# A nanobody against a bacterial DUF1540 protein

The target was a small bacterial protein containing a DUF1540 domain, and the binder was a nanobody (VHH). All structures were computed, and the effects on binding were estimated from those models rather than measured.

Target sequence: MDKPMVKIASCNVTDCSYNKHNSCHTMAITVGGPGDTCPNCDTYMHSNQKGGVMDVQGGIGACKVENCSYNQSLECTAQSVDVGVHESHPDCFTYKPK

Starting nanobody: QVQLVESGGGSAQPGGSLRLSCAVSGSIGDVNNLGWFRQAPGKQRELVARIIEAYGGINYADSVKGRFTISRDNGWNTVYLQSNSLKPEDSAVYYCNVVLSSYDGTYNERYWGQGTQVTVSS

Here is the predicted structure of the unmutated complex.
């Protein structure tokens, strides 16, 4: 019950409503989604409103990318995660195929 | 244990260039990504440039695109940042960062250098 959530060390998806100064300010993201060909940030949001909580560093809530070496029991085992833009969509850059 | 040592910082005039180097030593596992961050006084640390192994890609901050070029040698022993057309707003401490996968691939580790000062006069 007391397992610390893996934190997002950096995110350069600067058009995301939760991004400020290369930091994610939503509580947690989900990695992976429908189609599962990329380890996308499924929580990405582009809005006219800024979102998130200013003193929160976002973490990995769940990971649907089963072929990632850091995925054990649908949880991320990385010490920290980097998120960025790959081919016009936000992806987990820490992803490592088995 | 892994050690990162930055060099190449110093003073430059606006429009000038500096080439930063980061020497990586120690027991290096698989590199996940590596790059440069910077922090100016009173500001949060920000990404400058990084190379991502998984996609073979390079990310630059918007503020440095077209002016800065990141590269590395084939053995991941040295990563470089060629910083051209320098502006006073580029003044900061520049930090090298490396993210490595563990030997068995079940976790990663993040390492930082001590930083090198870049000062661009006005």
């Amino acid at each position: 019950m007391d397992k610390p959530m893996v934190k997002i060390a950096s995110c350069n998806v600067t058009d995301c409503s939760y991004n400020k100064h290369n930091s994610c300010h939503t509580m947690a993201i989900t990695v992976g989604g429908p189609g599962d060909t990329c380890p996308n940030c499924d929580t990405y949001m582009h809005s006219n409103q800024k979102g998130g909580v200013m003193d929160v560093q976002g973490g990995i809530g769940a990971c649907k990318v089963e072929n990632c070496s850091y995925n054990q029991s649908l949880e991320c085992t990385a010490q920290s995660v980097d998120v960025g833009v790959h081919e016009s969509h936000p992806d987990c850059f820490t992803y490592k195929p088995k | 244990q892994v050690q990162l040592v930055e060099s190449g910082g110093g003073s430059a005039q606006p429009g000038g260039s500096l080439r930063l180097s980061c020497a990586v030593s120690g027991s290096i596992g698989d590199v996940n990504n590596l790059g440069w961050f910077r922090q100016a006084p009173g500001k949060q640390r920000e990404l400058v440039a990084r190379i991502i192994e998984a996609y073979g890609g390079i990310n630059y901050a918007d503020s440095v695109k077209g002016r800065f070029t990141i590269s590395r040698d084939n053995g991941w022993n040295t990563v470089y940042l060629q910083s051209n057309s320098l502006k006073p707003e580029d003044s900061a401490v520049y930090y090298c960062n490396v993210v490595l996968s563990s030997y068995d691939g079940t976790y990663n580790e993040r390492y930082w250098g001590q930083g090198t000062q870049v000062t661009v006069s006005s």

Numbering runs sequentially along each chain, not by an antibody scheme. The site lay mostly on the target's C-terminal loops and strands, with some N-terminal loop residues alongside. It included an acidic Asp82, a patch around Phe93, a loop running from Thr77 to Ser80 near Tyr70, and a basic Lys96. The nanobody met it with all three CDRs and part of its framework. Each mutant was made from, and compared with, the best design so far, called the template.

## CDR2 and the surface around target Phe93 and Asp82

I52V raised the predicted affinity. In CDR2, Ile52 had rested against target Phe93, and valine kept that contact with one carbon fewer. A smaller branched side chain may have fitted the ring more comfortably, but the contacts did not explain the gain. This mutant became the template.

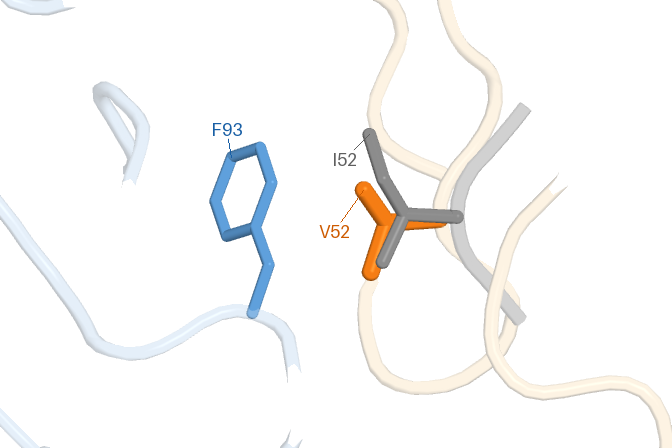
I52V beside target Phe93, with the old side chain in gray, the new one in orange and the target in blue. The close-ups each come from a single predicted structure, whose polar contacts are dashed; the text goes by what most predictions agree on, which may be fewer bonds.

R50F+Y107F+R110H gave a far lower predicted affinity. In the template, binder Arg50 and Arg110 both formed salt bridges with target Asp82 and hydrogen-bonded to target Ser10 and Ser80, respectively, while binder Tyr107 only grazed the surface. The mutant could not be placed reliably. Losing both positive charges beside the carboxylate was a plausible cause, though the edits were not separated.

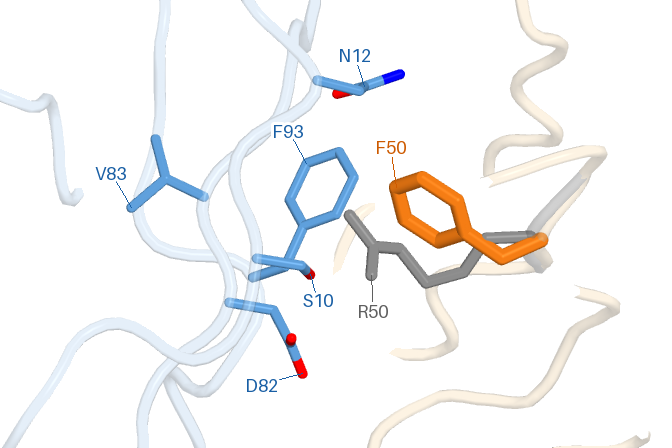
R50F laid onto the template's pose, with target Ser10, Asp82 and Phe93.

Predicted affinity also fell steeply with V52G+N59Y+Y107K. Binder Val52 and Asn59 had both leaned on target Phe93, and no trustworthy complex emerged for the mutant. Glycine would remove nonpolar cover from that ring and tyrosine might crowd it, while lysine added a charge to CDR3. Any of these could have contributed.

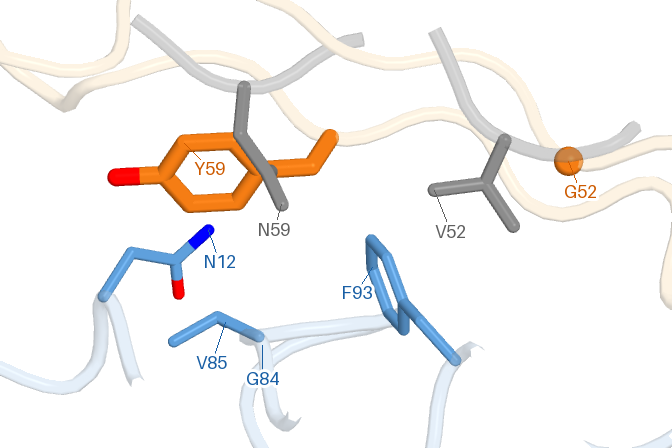
N59Y and V52G near target Asn12, Val85 and Phe93.

## CDR3 along the target's Thr77 to Asp82 stretch

N108M alone made the predicted affinity much lower. Binder Asn108 had nestled against target Tyr70 and Ala78 while hydrogen-bonding to the backbone of target Gln79 and Ser80. With methionine, the binding mode became uncertain. A long nonpolar side chain was probably a poor match for a position so close to exposed backbone, where a short polar one could find partners.

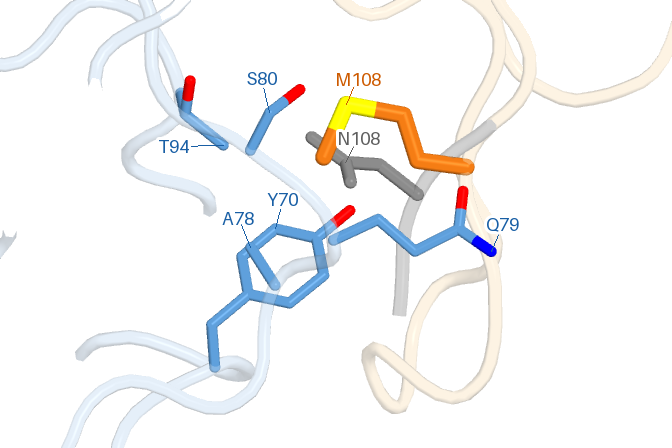
N108M among target Tyr70, Ala78, Gln79 and Ser80.

For E109Q+R110F, predicted affinity was again far lower. Binder Glu109 had only brushed target Gln79, whereas Arg110 had engaged target Ser80 and Asp82. Phenylalanine can supply neither the hydrogen bond nor the salt bridge, which made it the likelier culprit, although there was no dependable model of the mutant to inspect.

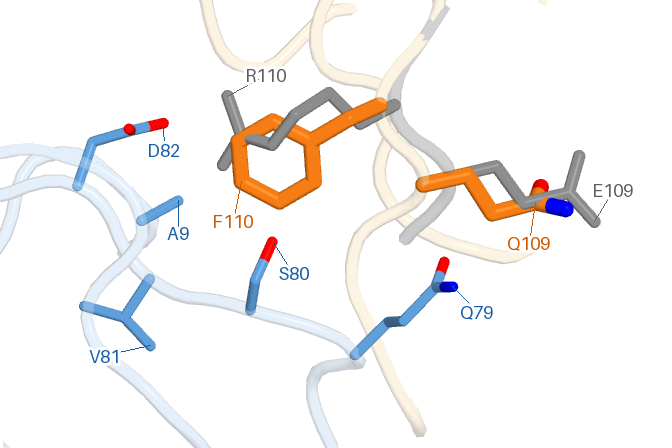
R110F and E109Q superimposed on the template's pose, with target Gln79, Ser80 and Asp82.

## The patch around target His86 and Phe93

N33P+Y55R+Y107F sharply lowered the predicted affinity. Binder Asn33 had hydrogen-bonded to target Asp82. Binder Tyr55 had lain against target Pro39, His86, Asp91 and Phe93, with hydrogen bonds to Asp91 and the Cys92 backbone. The mutant found no convincing orientation. Proline may have distorted CDR1, and arginine may have been a poor substitute for a ring despite the nearby acid.

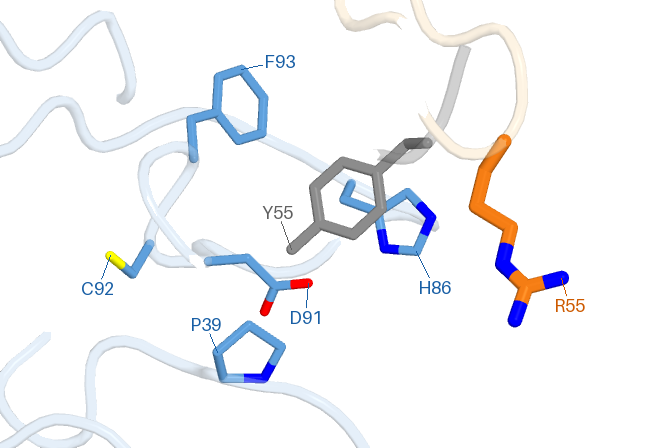
Y55R laid onto the template's pose, among target Pro39, His86, Asp91 and Phe93.

Y55F+E109Y had a higher predicted affinity. Binder Phe55 gave up the tyrosine's hydrogen bonds but kept its packing partners and also reached target Tyr95, suggesting that the ring mattered more than the hydroxyl. Binder Tyr109, like the glutamate, hardly met target Gln79. Elsewhere, binder Arg50 gained contact with target Phe93 and a hydrogen bond to the Val83 backbone, and the backbone of binder Gly105 bonded to target Ser69. Both edits entered the template, their separate shares unknown.

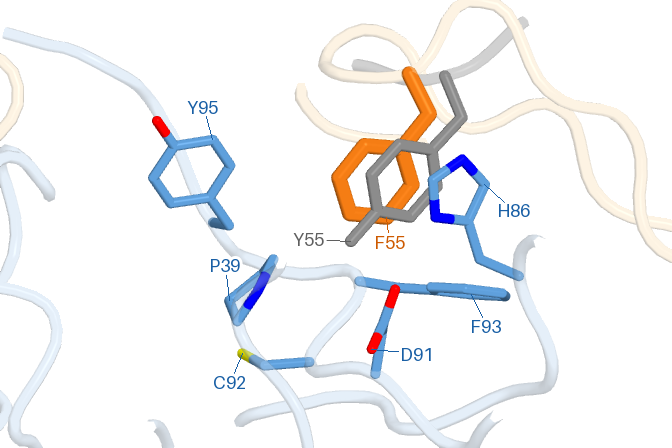
Y55F with target Pro39, His86, Asp91, Phe93 and Tyr95.

## Around target Lys96 and Asp82

G105D left the predicted affinity about the same. This CDR3 position exchanged its backbone hydrogen bond to target Ser69 for contact with target Lys96, without forming a salt bridge. Binder Arg50 also lost its contacts with target Val83 and Phe93. Placing an acid near the lysine brought no net benefit, and the template kept glycine.

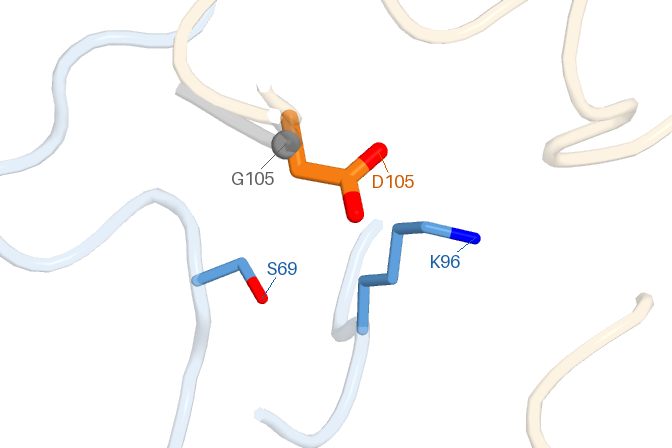
G105D with target Ser69 and Lys96.

With D30G+N59M+R110N, predicted affinity was far lower. Binder Asp30 had paired with target Lys96, and binder Arg110 with target Asp82. Binder Asn59 had hydrogen-bonded to target Asn12 and the Val85 backbone. The edits thus removed polar partners from all three CDRs at once, which may be why the complex could no longer be modelled with confidence.

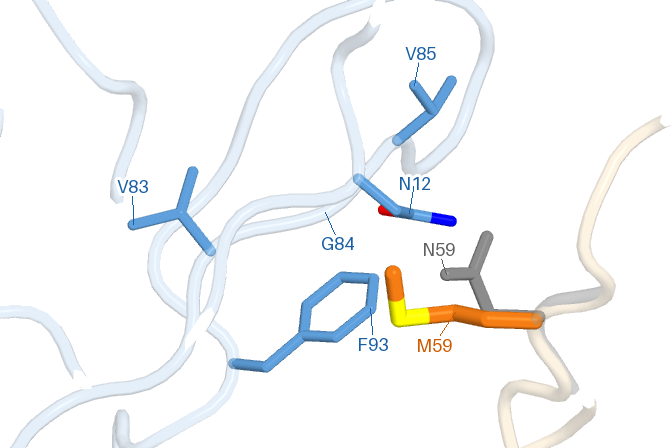
N59M superimposed on the template's pose, near target Asn12, Val85 and Phe93.

R50F+V99A lowered the predicted affinity. Binder Phe50 still touched target Asp82 and Phe93, but the salt bridge was gone, as were the hydrogen bonds to target Ser10 and the Val83 backbone. Binder Ala99 lost the valine's marginal contact with target Asp82, and framework Phe37 and Leu47 also lost interactions. The ring seemed to fill the arginine's space without replacing its chemistry, though V99A could have shared the blame.

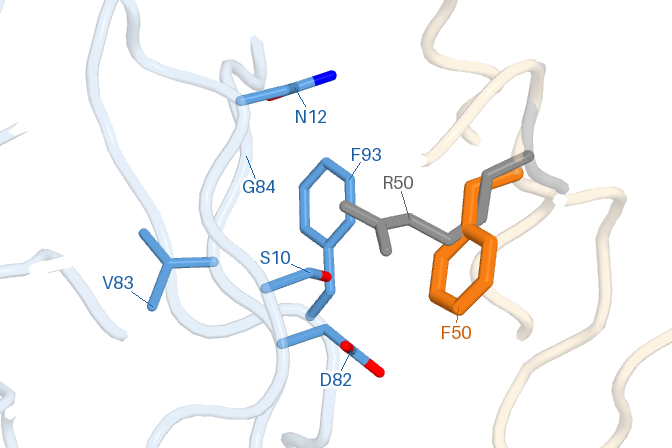
R50F facing target Ser10, Asp82, Val83 and Phe93.

G105H made no appreciable difference to predicted affinity. Like aspartate, histidine traded the bond to target Ser69 for contact with target Lys96, and binder Glu53 gained a salt bridge to that lysine. Position 105 appeared to tolerate quite different side chains without profiting from them. The template stayed as it was.

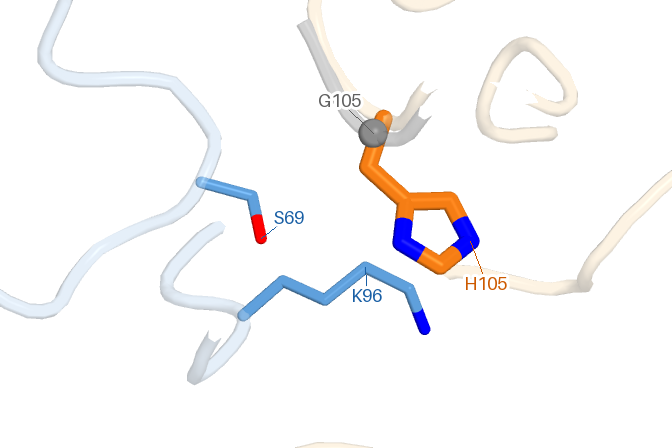
G105H with target Ser69 and Lys96.

## CDR2 at target His86 and CDR3 at the Thr77 loop

G57L+S101G+Y107T gave a far higher predicted affinity. In CDR2, Leu57 reached target His86, where glycine had made no lasting contact. In CDR3, Thr107 hydrogen-bonded to the backbone of target Thr77 and Gln79, whereas tyrosine had simply rested on Gln79. Binder Gly101 gave up the serine's hydrogen bond to target Tyr70 and its contact with target Lys96, against which binder Asp30 now settled. The new packing and backbone bonds plausibly outweighed the losses, but no single edit could be credited. All three were carried forward.

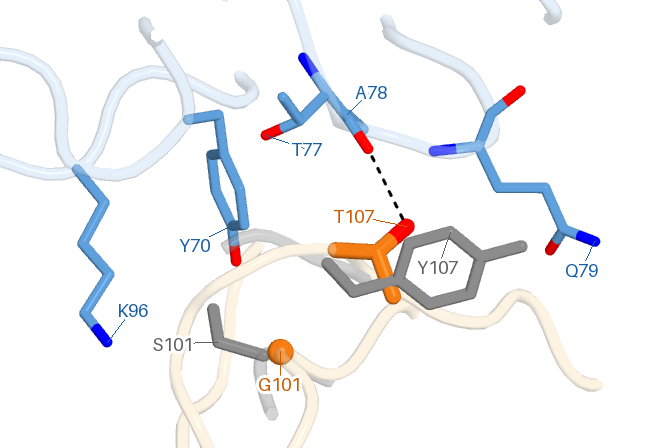
Y107T and S101G with target Tyr70, Thr77, Gln79 and Lys96.

Predicted affinity dropped with F55L+T106S+T107V. Binder Leu55 held on to target His86, Phe93 and Tyr95 but no longer reached Pro39 or Asp91. Binder Ser106 preserved its backbone bond to target Thr77. Binder Val107, shaped like threonine but lacking the hydroxyl, lost the hydrogen bonds to the target loop. Either the reduced packing or the missing hydroxyl could have explained the decline.

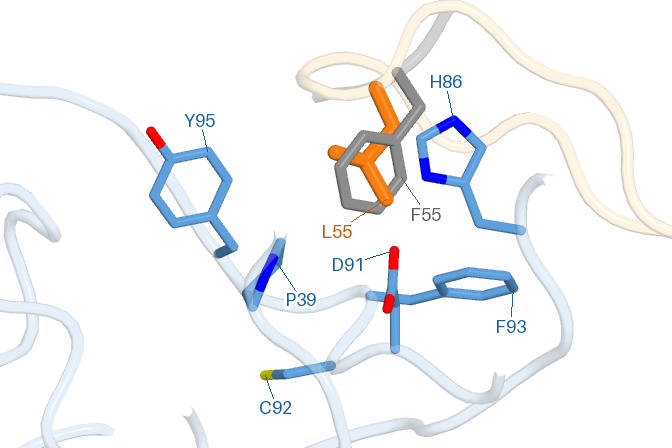
F55L among target Pro39, His86, Asp91, Phe93 and Tyr95.

Y103P+N108T moved the predicted affinity higher. Binder Thr108 stayed against target Tyr70 and Ala78 and kept the hydrogen bond to the Gln79 backbone, though not that to Ser80. Unlike methionine, it preserved a short polar side chain here. Binder position 103 made no persistent contact before or after, so any effect of proline was presumably on loop shape. CDR1 also changed partners: Asn32 moved its hydrogen bond from target Tyr70 to the Thr94 backbone, and Asn33 from target Asp82 to the Phe93 backbone. The contacts did not show which edit helped, and both joined the template.

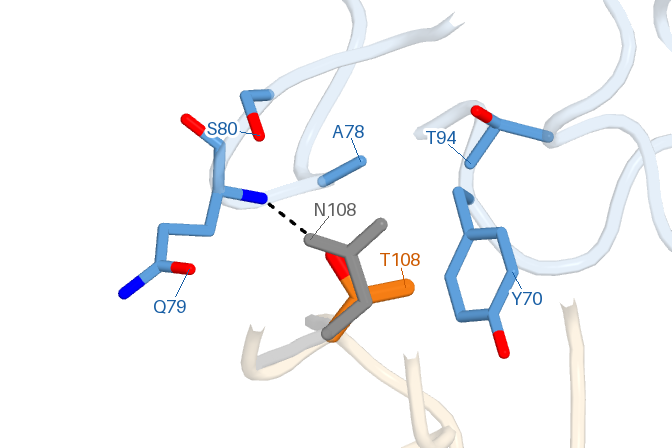
N108T with target Tyr70, Ala78, Gln79 and Ser80.

G101D+T107Y came out lower in predicted affinity. Binder Asp101 gained a hydrogen bond to target Tyr70 and a salt bridge to target Lys96. However, binder Tyr107 replaced the bond to the target's Thr77 backbone with packing against Ala78 and Gln79, and the contacts of binder Arg50 shifted. An attractive new charge pair was not enough to improve the mutant as a whole.

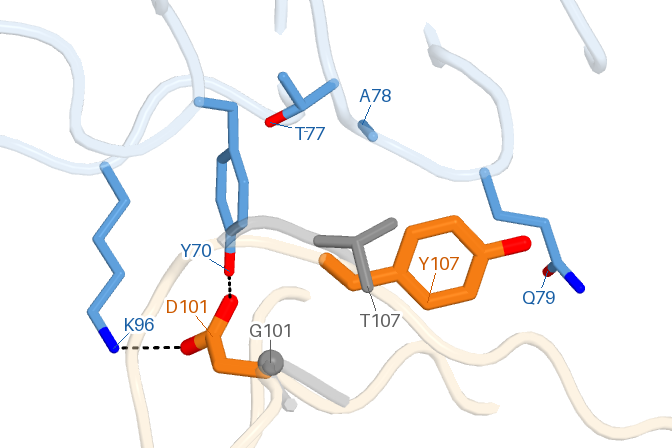
T107Y and G101D near target Tyr70, Thr77, Gln79 and Lys96.

F55Y+T107Y, which restored two starting residues, also lowered the predicted affinity. Binder Tyr55 kept the ring contacts and recovered its hydrogen bonds to target Asp91 and the Cys92 backbone, while binder Ala54 lost contact with target Tyr95. Binder Tyr107 again forfeited the bond to target Thr77. Every mutant that replaced Thr107 fared worse, which pointed to its hydroxyl, although each carried other edits.

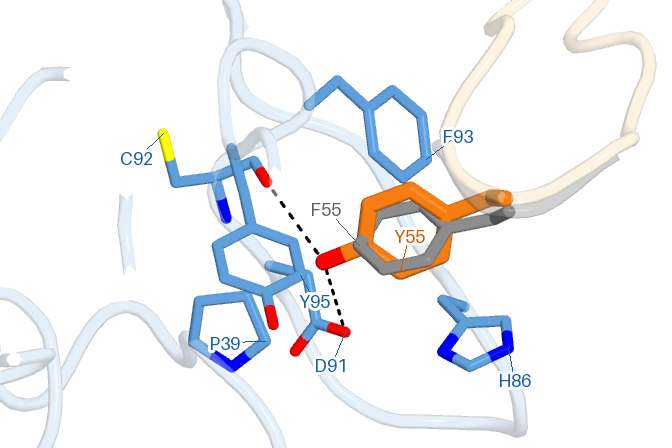
F55Y beside target His86, Asp91, Cys92 and Phe93.

## The whole interface

The best design was the template that emerged from Y103P+N108T. It carried I52V+Y55F+G57L+S101G+Y103P+Y107T+N108T+E109Y, and its predicted affinity was far higher than that of the starting nanobody, with a confidently modelled interface.

Final nanobody: QVQLVESGGGSAQPGGSLRLSCAVSGSIGDVNNLGWFRQAPGKQRELVARIVEAFGLINYADSVKGRFTISRDNGWNTVYLQSNSLKPEDSAVYYCNVVLGSPDGTTTYRYWGQGTQVTVSS

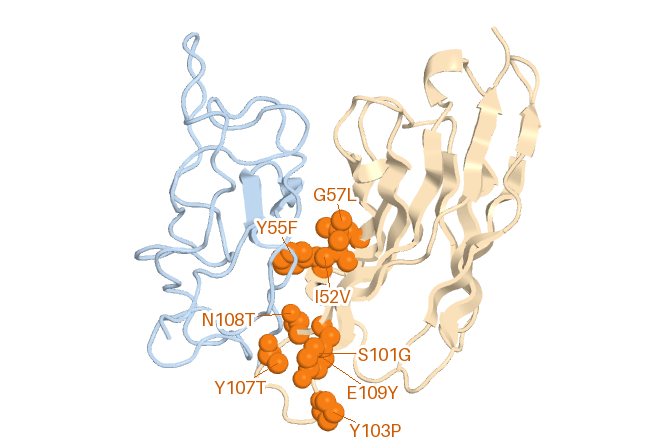
The final complex, with the target in pale blue, the binder in pale orange and the side chains that differ from the start as orange spheres.

The predictions favored a binder that met target Asp82 with arginines at positions 50 and 110, and the best design also kept Asp30 opposite target Lys96. Over the target's His86 and Phe93 patch, they favored nonpolar CDR2 side chains: valine at 52, phenylalanine at 55 and leucine at 57, with Asn59 providing a polar edge. Along the target's Thr77 to Ser80 loop, they favored short hydrogen-bonding residues at binder positions 107 and 108, threonine in both, that could reach the backbone. Binder position 105 was tolerant.

The clearest thing to avoid was a long nonpolar residue such as methionine at 108. Mutants that removed either arginine, the ring at 55, Asn59 or the hydroxyl of Thr107 also had lower predicted affinity, though those lessons rested on combined edits.